The target is a phosphoesterase from Calditerrivibrio nitroreducens, possibly a single domain of the protein. Its site comprises exposed β-strands with neighboring helices and loops, and the binder is an 83-residue miniprotein. All structures and binding effects described here are computed, not measured.

Target sequence: MRILIISDTHIYSIKNLPPQVLDEIPNSDAVIHAGDIVGIKAYNELKEISKRLYAVKGNIDLDIEELEDELIFQLGKFKIGLTHGHKYNNLYNGLIYNFSECDIVVFGHLHSPYFGREKNLSLINPGSTSKNRWKNKNSYAIMDIYENDFKVTFVDIS

Starting binder: GFKFNIVIDVSDDEEDRVPPVEVTIRRRGSPPVTVSLVVRLRRVDGELVPEVVKLTNAEVLEVGPEPLPDGRRRFIFRLRALQ

Predicted complex (target, then binder):
Amino acid sequence: MRILIISDTHIYSIKNLPPQVLDEIPNSDAVIHAGDIVGIKAYNELKEISKRLYAVKGNIDLDIEELEDELIFQLGKFKIGLTHGHKYNNLYNGLIYNFSECDIVVFGHLHSPYFGREKNLSLINPGSTSKNRWKNKNSYAIMDIYENDFKVTFVDIS
Amino acid sequence: GFKFNIVIDVSDDEEDRVPPVEVTIRRRGSPPVTVSLVVRLRRVDGELVPEVVKLTNAEVLEVGPEPLPDGRRRFIFRLRALQ
């Protein structure tokens, strides 16, 4: 099972996604978006072209009313938490304590790729695909889920 | 090079309790590389400190401890991929 993980895309139309991200979508069994999409048009387009979309509300997604602040869902054997993370005063403590029943938590907000792997909870931040605020620091993640494990790839698109 | 972070949470013990961490880095125009980080924890003057036992295809830019409310420790390794 192949999962595209993106966050902080800051787009008003899907045409503004980097070509590499657009090329990943049809080859992904699901897309996880950790928030800060921006435009409701871009959200609706992403939902239409994704086989399955899990998305949460970031701090700038107020107009996308159907998004929840957090999600918990199952992919293969893994229980996955999804949050943007902007509501936590101490982000990593918030992730650890609020998603302790999950195997994996995906988050955004920091615009930096993070991978933590421990016995009870793994942490994934894909970074940001947005070129407007953090030039030359753009990335996304691919998560490949196997029967008993998963692997993370960061893709540098700077 | 590409900058990313590996996070290691330490629950209560120093040795043999830190599993290896692997992540693949992909960039257009370069072969993918696998970064492997193996850390051993040691006590130095009563403080728990991480020691890098193995790091492939990356260099350490910074290591920052972050204390947790329950007395656990988090170490954030800021890395640069060597591609």

In the starting model, the binder's first strand pairs with target Pro113 and Phe115, and its second with target Val152, Phe154 and Asp156. Each mutant is made from, and compared with, the baseline, the best design up to that point.

I6V/D70H gives a predicted loss. Binder position 6 only grazes target Phe115 with either side chain, while His70 gives up the hydrogen bond from Asp70 to target Tyr97. That bond may be the cost, although neither substitution is tested alone.

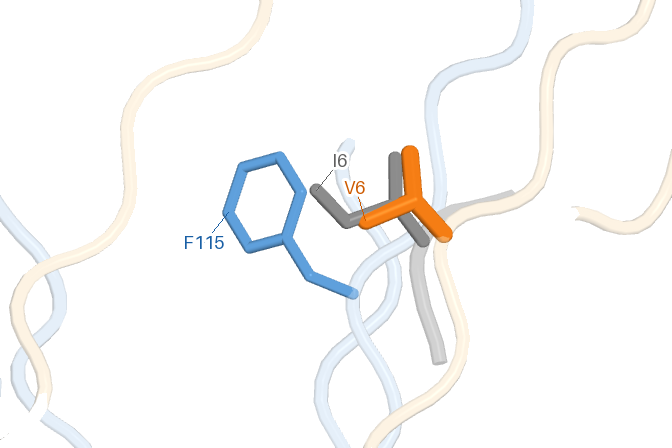
I6V beside target Phe115, with the old side chain gray, the new one orange and target residues blue. Only one of the repeated predictions is pictured each time, with dashes for its possible hydrogen bonds; the discussion ignores those that don't recur across predictions.

D9N/D70N is also computed to be unfavorable. Binder Asn9 removes a negative charge near target Glu118 and hydrogen-bonds to the backbone of target Arg117. Asn70, however, again loses the bond to target Tyr97, which may outweigh any relief of repulsion.

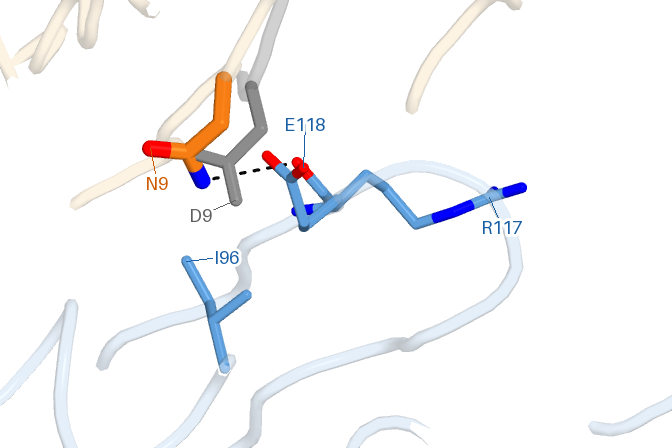
D9N with target Ile96, Arg117 and Glu118.

V7G/D9F yields a predicted gain and becomes the baseline. Binder Gly7 gives up valine's contact with target Tyr114 but extends its backbone pairing from target Phe115 to Arg117. Phe9 replaces the like-charge encounter with target Glu118 by nestling among target Tyr92, Ile96, Arg117, Glu118 and Leu123, and it also pairs with the Arg117 backbone. Hydrophobic burial and longer strand pairing plausibly both contribute.

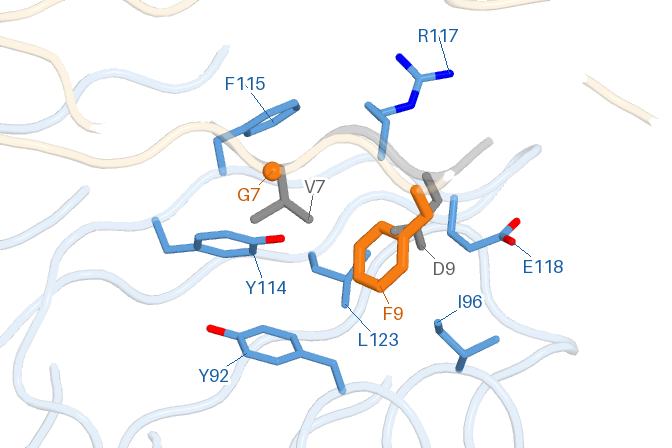
V7G/D9F with target Tyr92, Ile96, Tyr114, Phe115, Arg117, Glu118 and Leu123.

K3E/L68F leaves predicted binding essentially unchanged and is not retained. Binder Glu3 forms a salt bridge with target Lys137, and Phe68 turns leucine's glancing contacts into packing against target Asn93 and Ile96. Binder Phe9 meanwhile loses target Tyr92 and Leu123, so the changes may cancel.

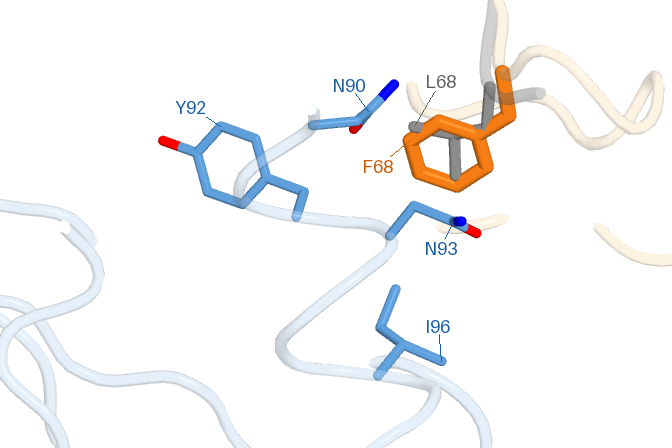
L68F with target Asn90, Tyr92, Asn93 and Ile96.

For G7Y/F9Y, the result is a predicted loss. Binder Tyr7 keeps the backbone pairing and adds contact with target Tyr92 and Tyr114, but of Phe9's partners, Tyr9 retains only target Glu118. The new ring at position 7 may crowd its neighbor, or the hydroxyl at position 9 may suit the hydrophobic patch poorly.

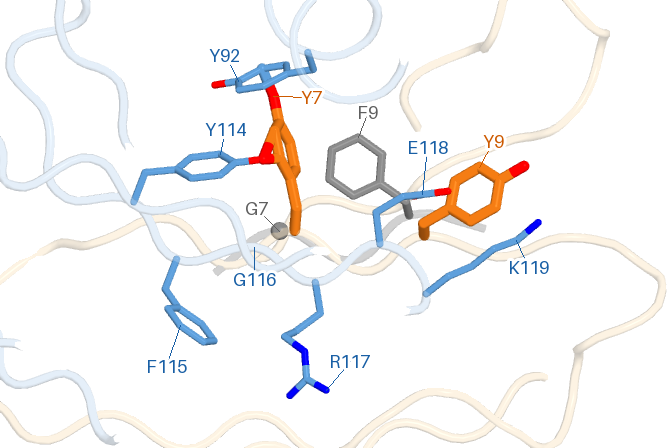
G7Y/F9Y with target Tyr92 and the stretch from Tyr114 to Lys119.

E14Y/R74Y is computed to be neutral. Unlike the glutamate, binder Tyr14 reaches target Lys119 and hydrogen-bonds to its backbone. Tyr74 keeps arginine's contact with target Tyr92 and adds packing and a hydrogen bond with target Tyr114. These extra contacts bring no evident benefit, and the baseline stands.

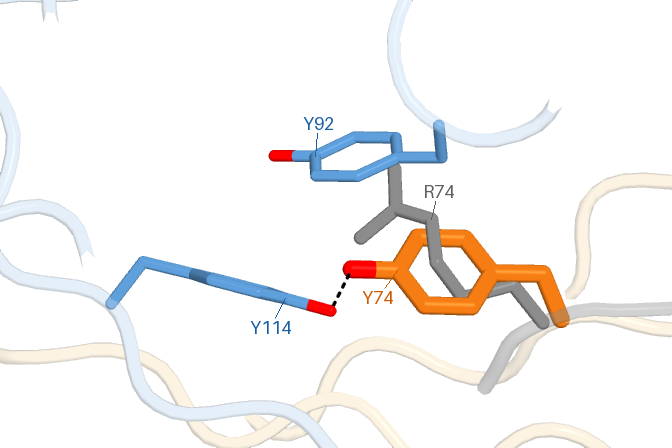
R74Y with target Tyr92 and Tyr114.

D13S/T24E likewise makes no appreciable predicted difference. Binder Ser13 drops a marginal contact with target Lys119. Binder Glu24 preserves threonine's backbone pairing, adding a salt bridge to target Lys151 and a hydrogen bond to target Thr153. Exposed polar pairs often gain little because they compete with water.

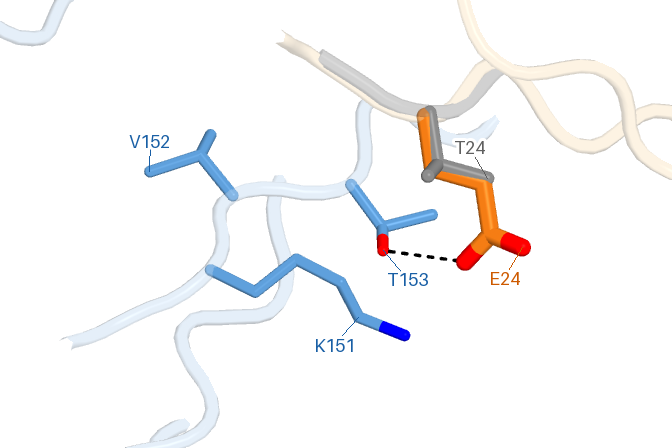
T24E with target Lys151, Val152 and Thr153.

V23H/L68A is computed to be unfavorable. Binder Val23 lies against target Phe115 and Phe154, whereas His23 loses Phe154 and hydrogen-bonds to the backbone of target Val152. Ala68 sheds most of leucine's light helix contacts, and binder Phe4 and Phe9 also lose interactions. A polar ring may fit poorly beside the target's phenylalanines, though its effect is not isolated.

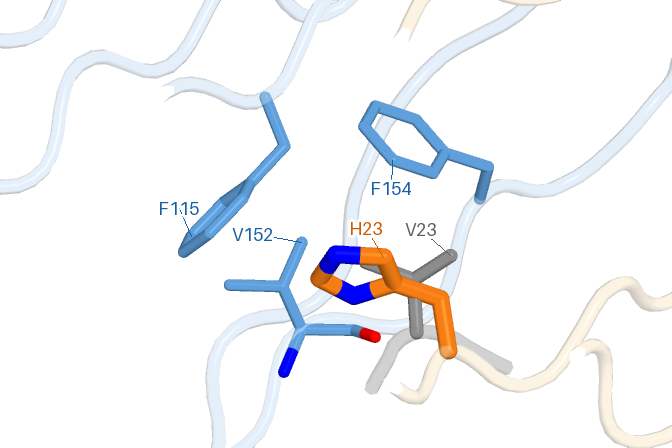
V23H with target Phe115, Val152 and Phe154.

With P20K/I76N comes a predicted gain, and this mutant becomes the baseline. Binder Lys20 loses proline's faint contact with target Arg117, while Asn76 merely brushes target Tyr114 where isoleucine had no stable partner in the preceding baseline. The contacts do not explain the improvement.

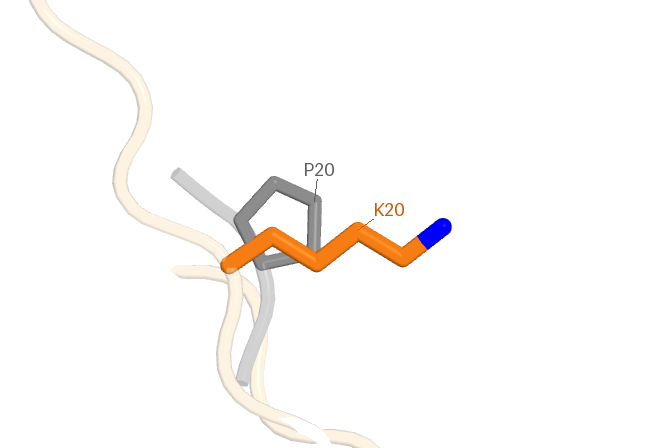
P20K, with no target residue near enough to be drawn.

K3V/T24D has little predicted effect. Binder position 3 stays at the fringe of target Pro113. Asp24, like the earlier glutamate, keeps the strand pairing and forms a salt bridge with target Lys151, again without a net benefit.

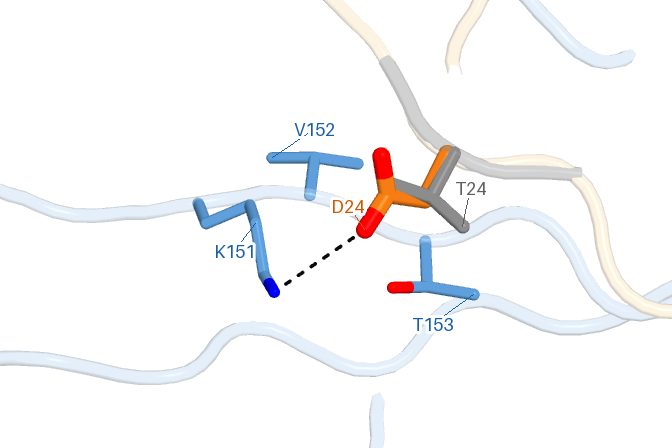
T24D with target Lys151, Val152 and Thr153.

F4E/R74K produces a large predicted loss. Binder Phe4 rests against target Pro113 and Phe154, but Glu4 makes no lasting contact. Binder Asn5 also loses its backbone pairing with Pro113, and Ile25 its contact with Phe154. Since Lys74 still meets target Tyr92 as arginine did, the likelier cause is the exchange of a ring for a charge on this hydrophobic surface.

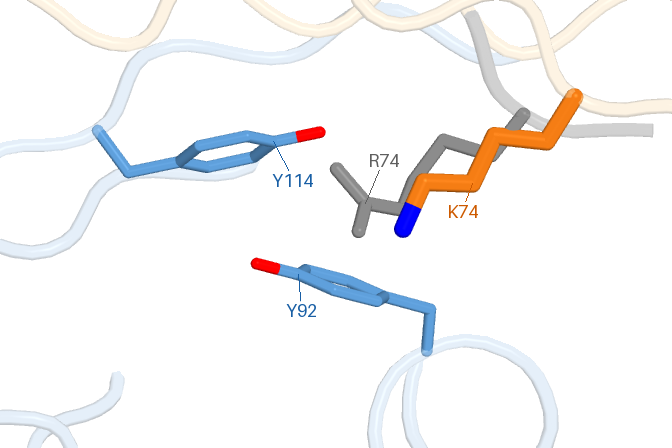
R74K with target Tyr92 and Tyr114.

Predicted binding holds level for K3V/N5Q. Binder Val3 remains peripheral. Gln5 keeps asparagine's hydrogen bond to target Ser112, its backbone pairing and its contact with target Tyr114. Only an additional bond to the backbone of target Pro113 disappears, so either amide appears acceptable.

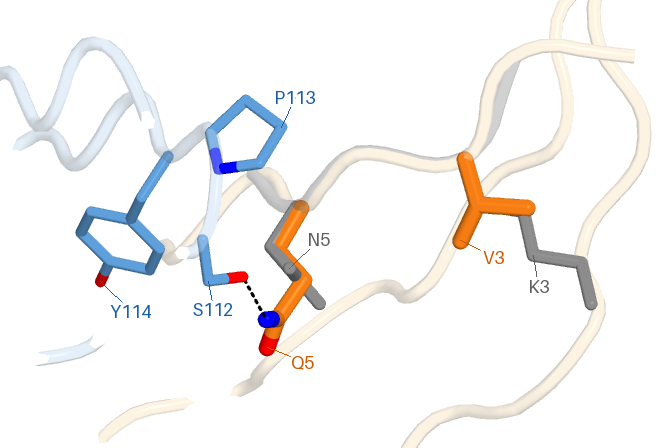
K3V/N5Q with target Ser112, Pro113 and Tyr114.

I25P/R26L results in a predicted loss. Binder Pro25 largely withdraws from target Phe154, which isoleucine covered. Leu26 keeps the backbone pairing and lies against target Thr153 and Val155, but cannot reproduce arginine's salt bridge to target Glu24 or hydrogen bond to target Tyr140. Either change could be responsible, and proline is generally ill-suited to strands.

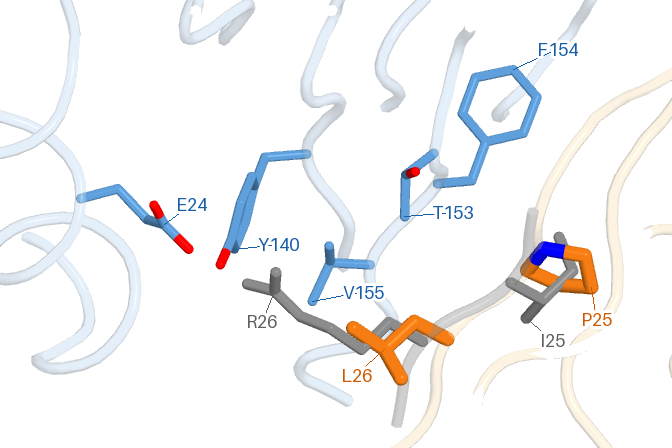
I25P/R26L with target Glu24, Tyr140, Thr153, Phe154 and Val155.

K3V/R27Q is neutral in the prediction. Binder Val3 only skims target Pro113 and Lys137, and Gln27 forfeits arginine's salt bridge with target Asp156. That charge pair therefore seems dispensable.

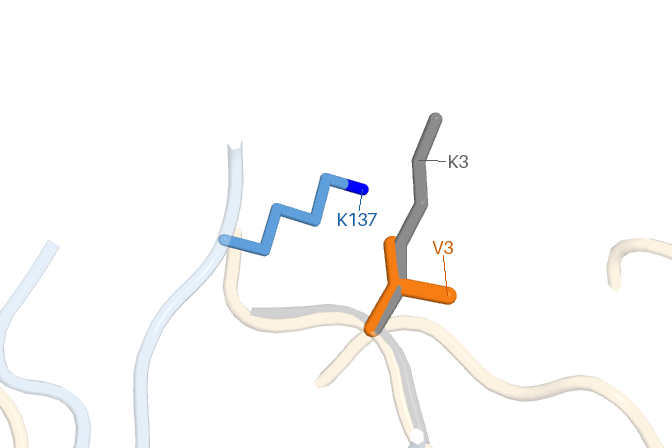
K3V with target Lys137.

F9R/E66D is computed to be unfavorable. Binder Arg9 forms a salt bridge with target Glu118 but abandons Phe9's hydrophobic contacts and backbone pairing, and binder Arg72 loses its own bridge to Glu118. Asp66 trades a slight contact with target Tyr92 for a hydrogen bond to target Tyr114. Matching the charge apparently does not make up for the lost packing.

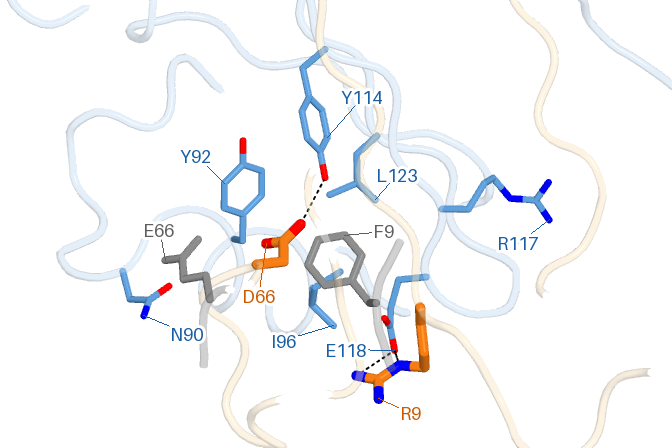
F9R/E66D with target Tyr92, Ile96, Tyr114, Arg117, Glu118 and Leu123.

R28P/T56E brings neither a predicted gain nor a loss. Binder position 28 shifts from grazing target Gln20 to grazing target Asp156, and position 56 has no stable target contact with either side chain.

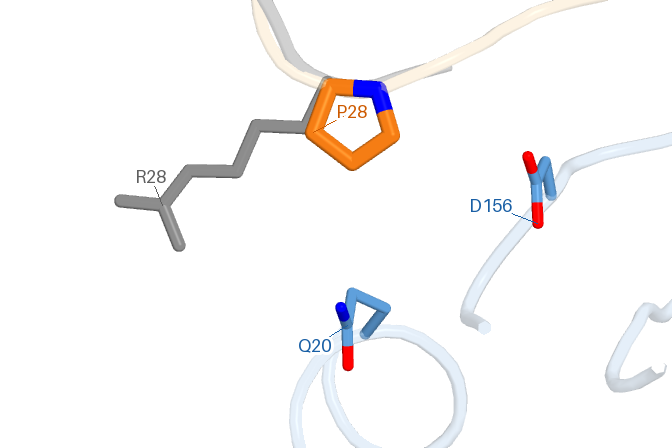
R28P with target Gln20 and Asp156.

K3V/P32E also performs on a par with the baseline in the prediction. Binder Val3, like lysine, hardly reaches target Pro113, and neither proline nor glutamate at binder position 32 engages the target.

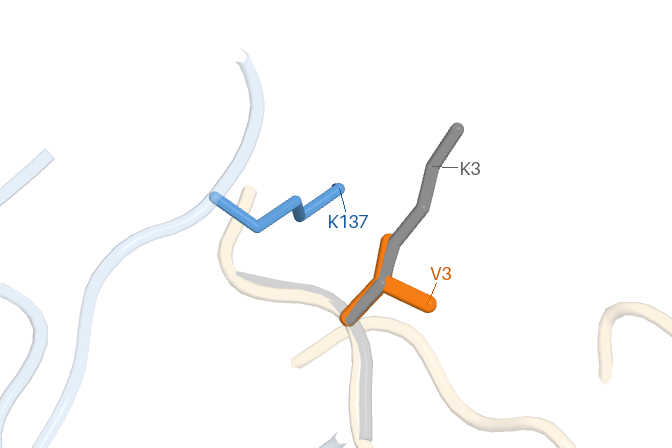
K3V near target Lys137.

The best design overall carries V7G/D9F/P20K/I76N. It shows a large predicted gain over the start, and its interface is modelled with confidence.

Final binder: GFKFNIGIFVSDDEEDRVPKVEVTIRRRGSPPVTVSLVVRLRRVDGELVPEVVKLTNAEVLEVGPEPLPDGRRRFNFRLRALQ

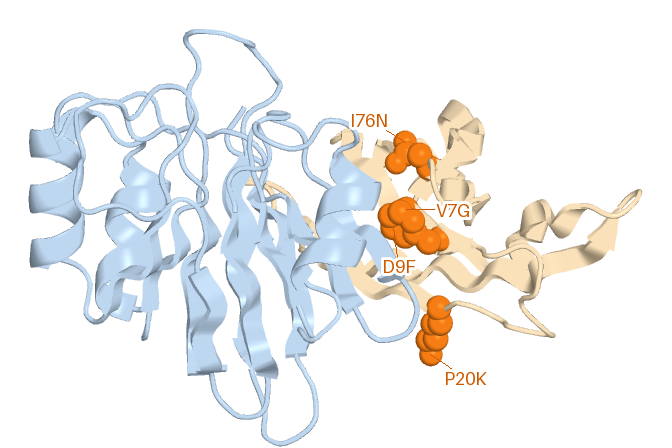
The final complex, with the target pale blue, the binder pale orange and side chains that differ from the start as orange spheres.

For this target, the predictions favor a binder that pairs strands with both the Pro113–Arg117 and Val152–Asp156 segments and covers the adjacent hydrophobic surface. On the binder, that means phenylalanine at position 4 against target Pro113 and Phe154, and phenylalanine at position 9 against target Tyr92, Ile96 and Leu123, with glycine beside it at position 7. Aliphatic side chains at binder positions 23 and 25 suit the target's phenylalanines. Binder Phe2, never varied, also contacts target Pro113 and Phe154.

The favored polar side chains are an amide at binder position 5 for target Ser112, Arg26 for target Glu24 and Tyr140, and Asp70 for target Tyr97. Binder Lys20 and Asn76 are favored as a pair, for reasons that remain unclear. Binder positions 3, 24, 27, 28, 32 and 56 tolerate the changes tried, and added peripheral salt bridges offer no clear predicted gain. With the caution that every substitution is tested alongside another, the predictions argue against charge at binder positions 4 and 9, tyrosines at 7 and 9 together, histidine at 23, proline at 25, and giving up the polar contacts of Arg26 or Asp70.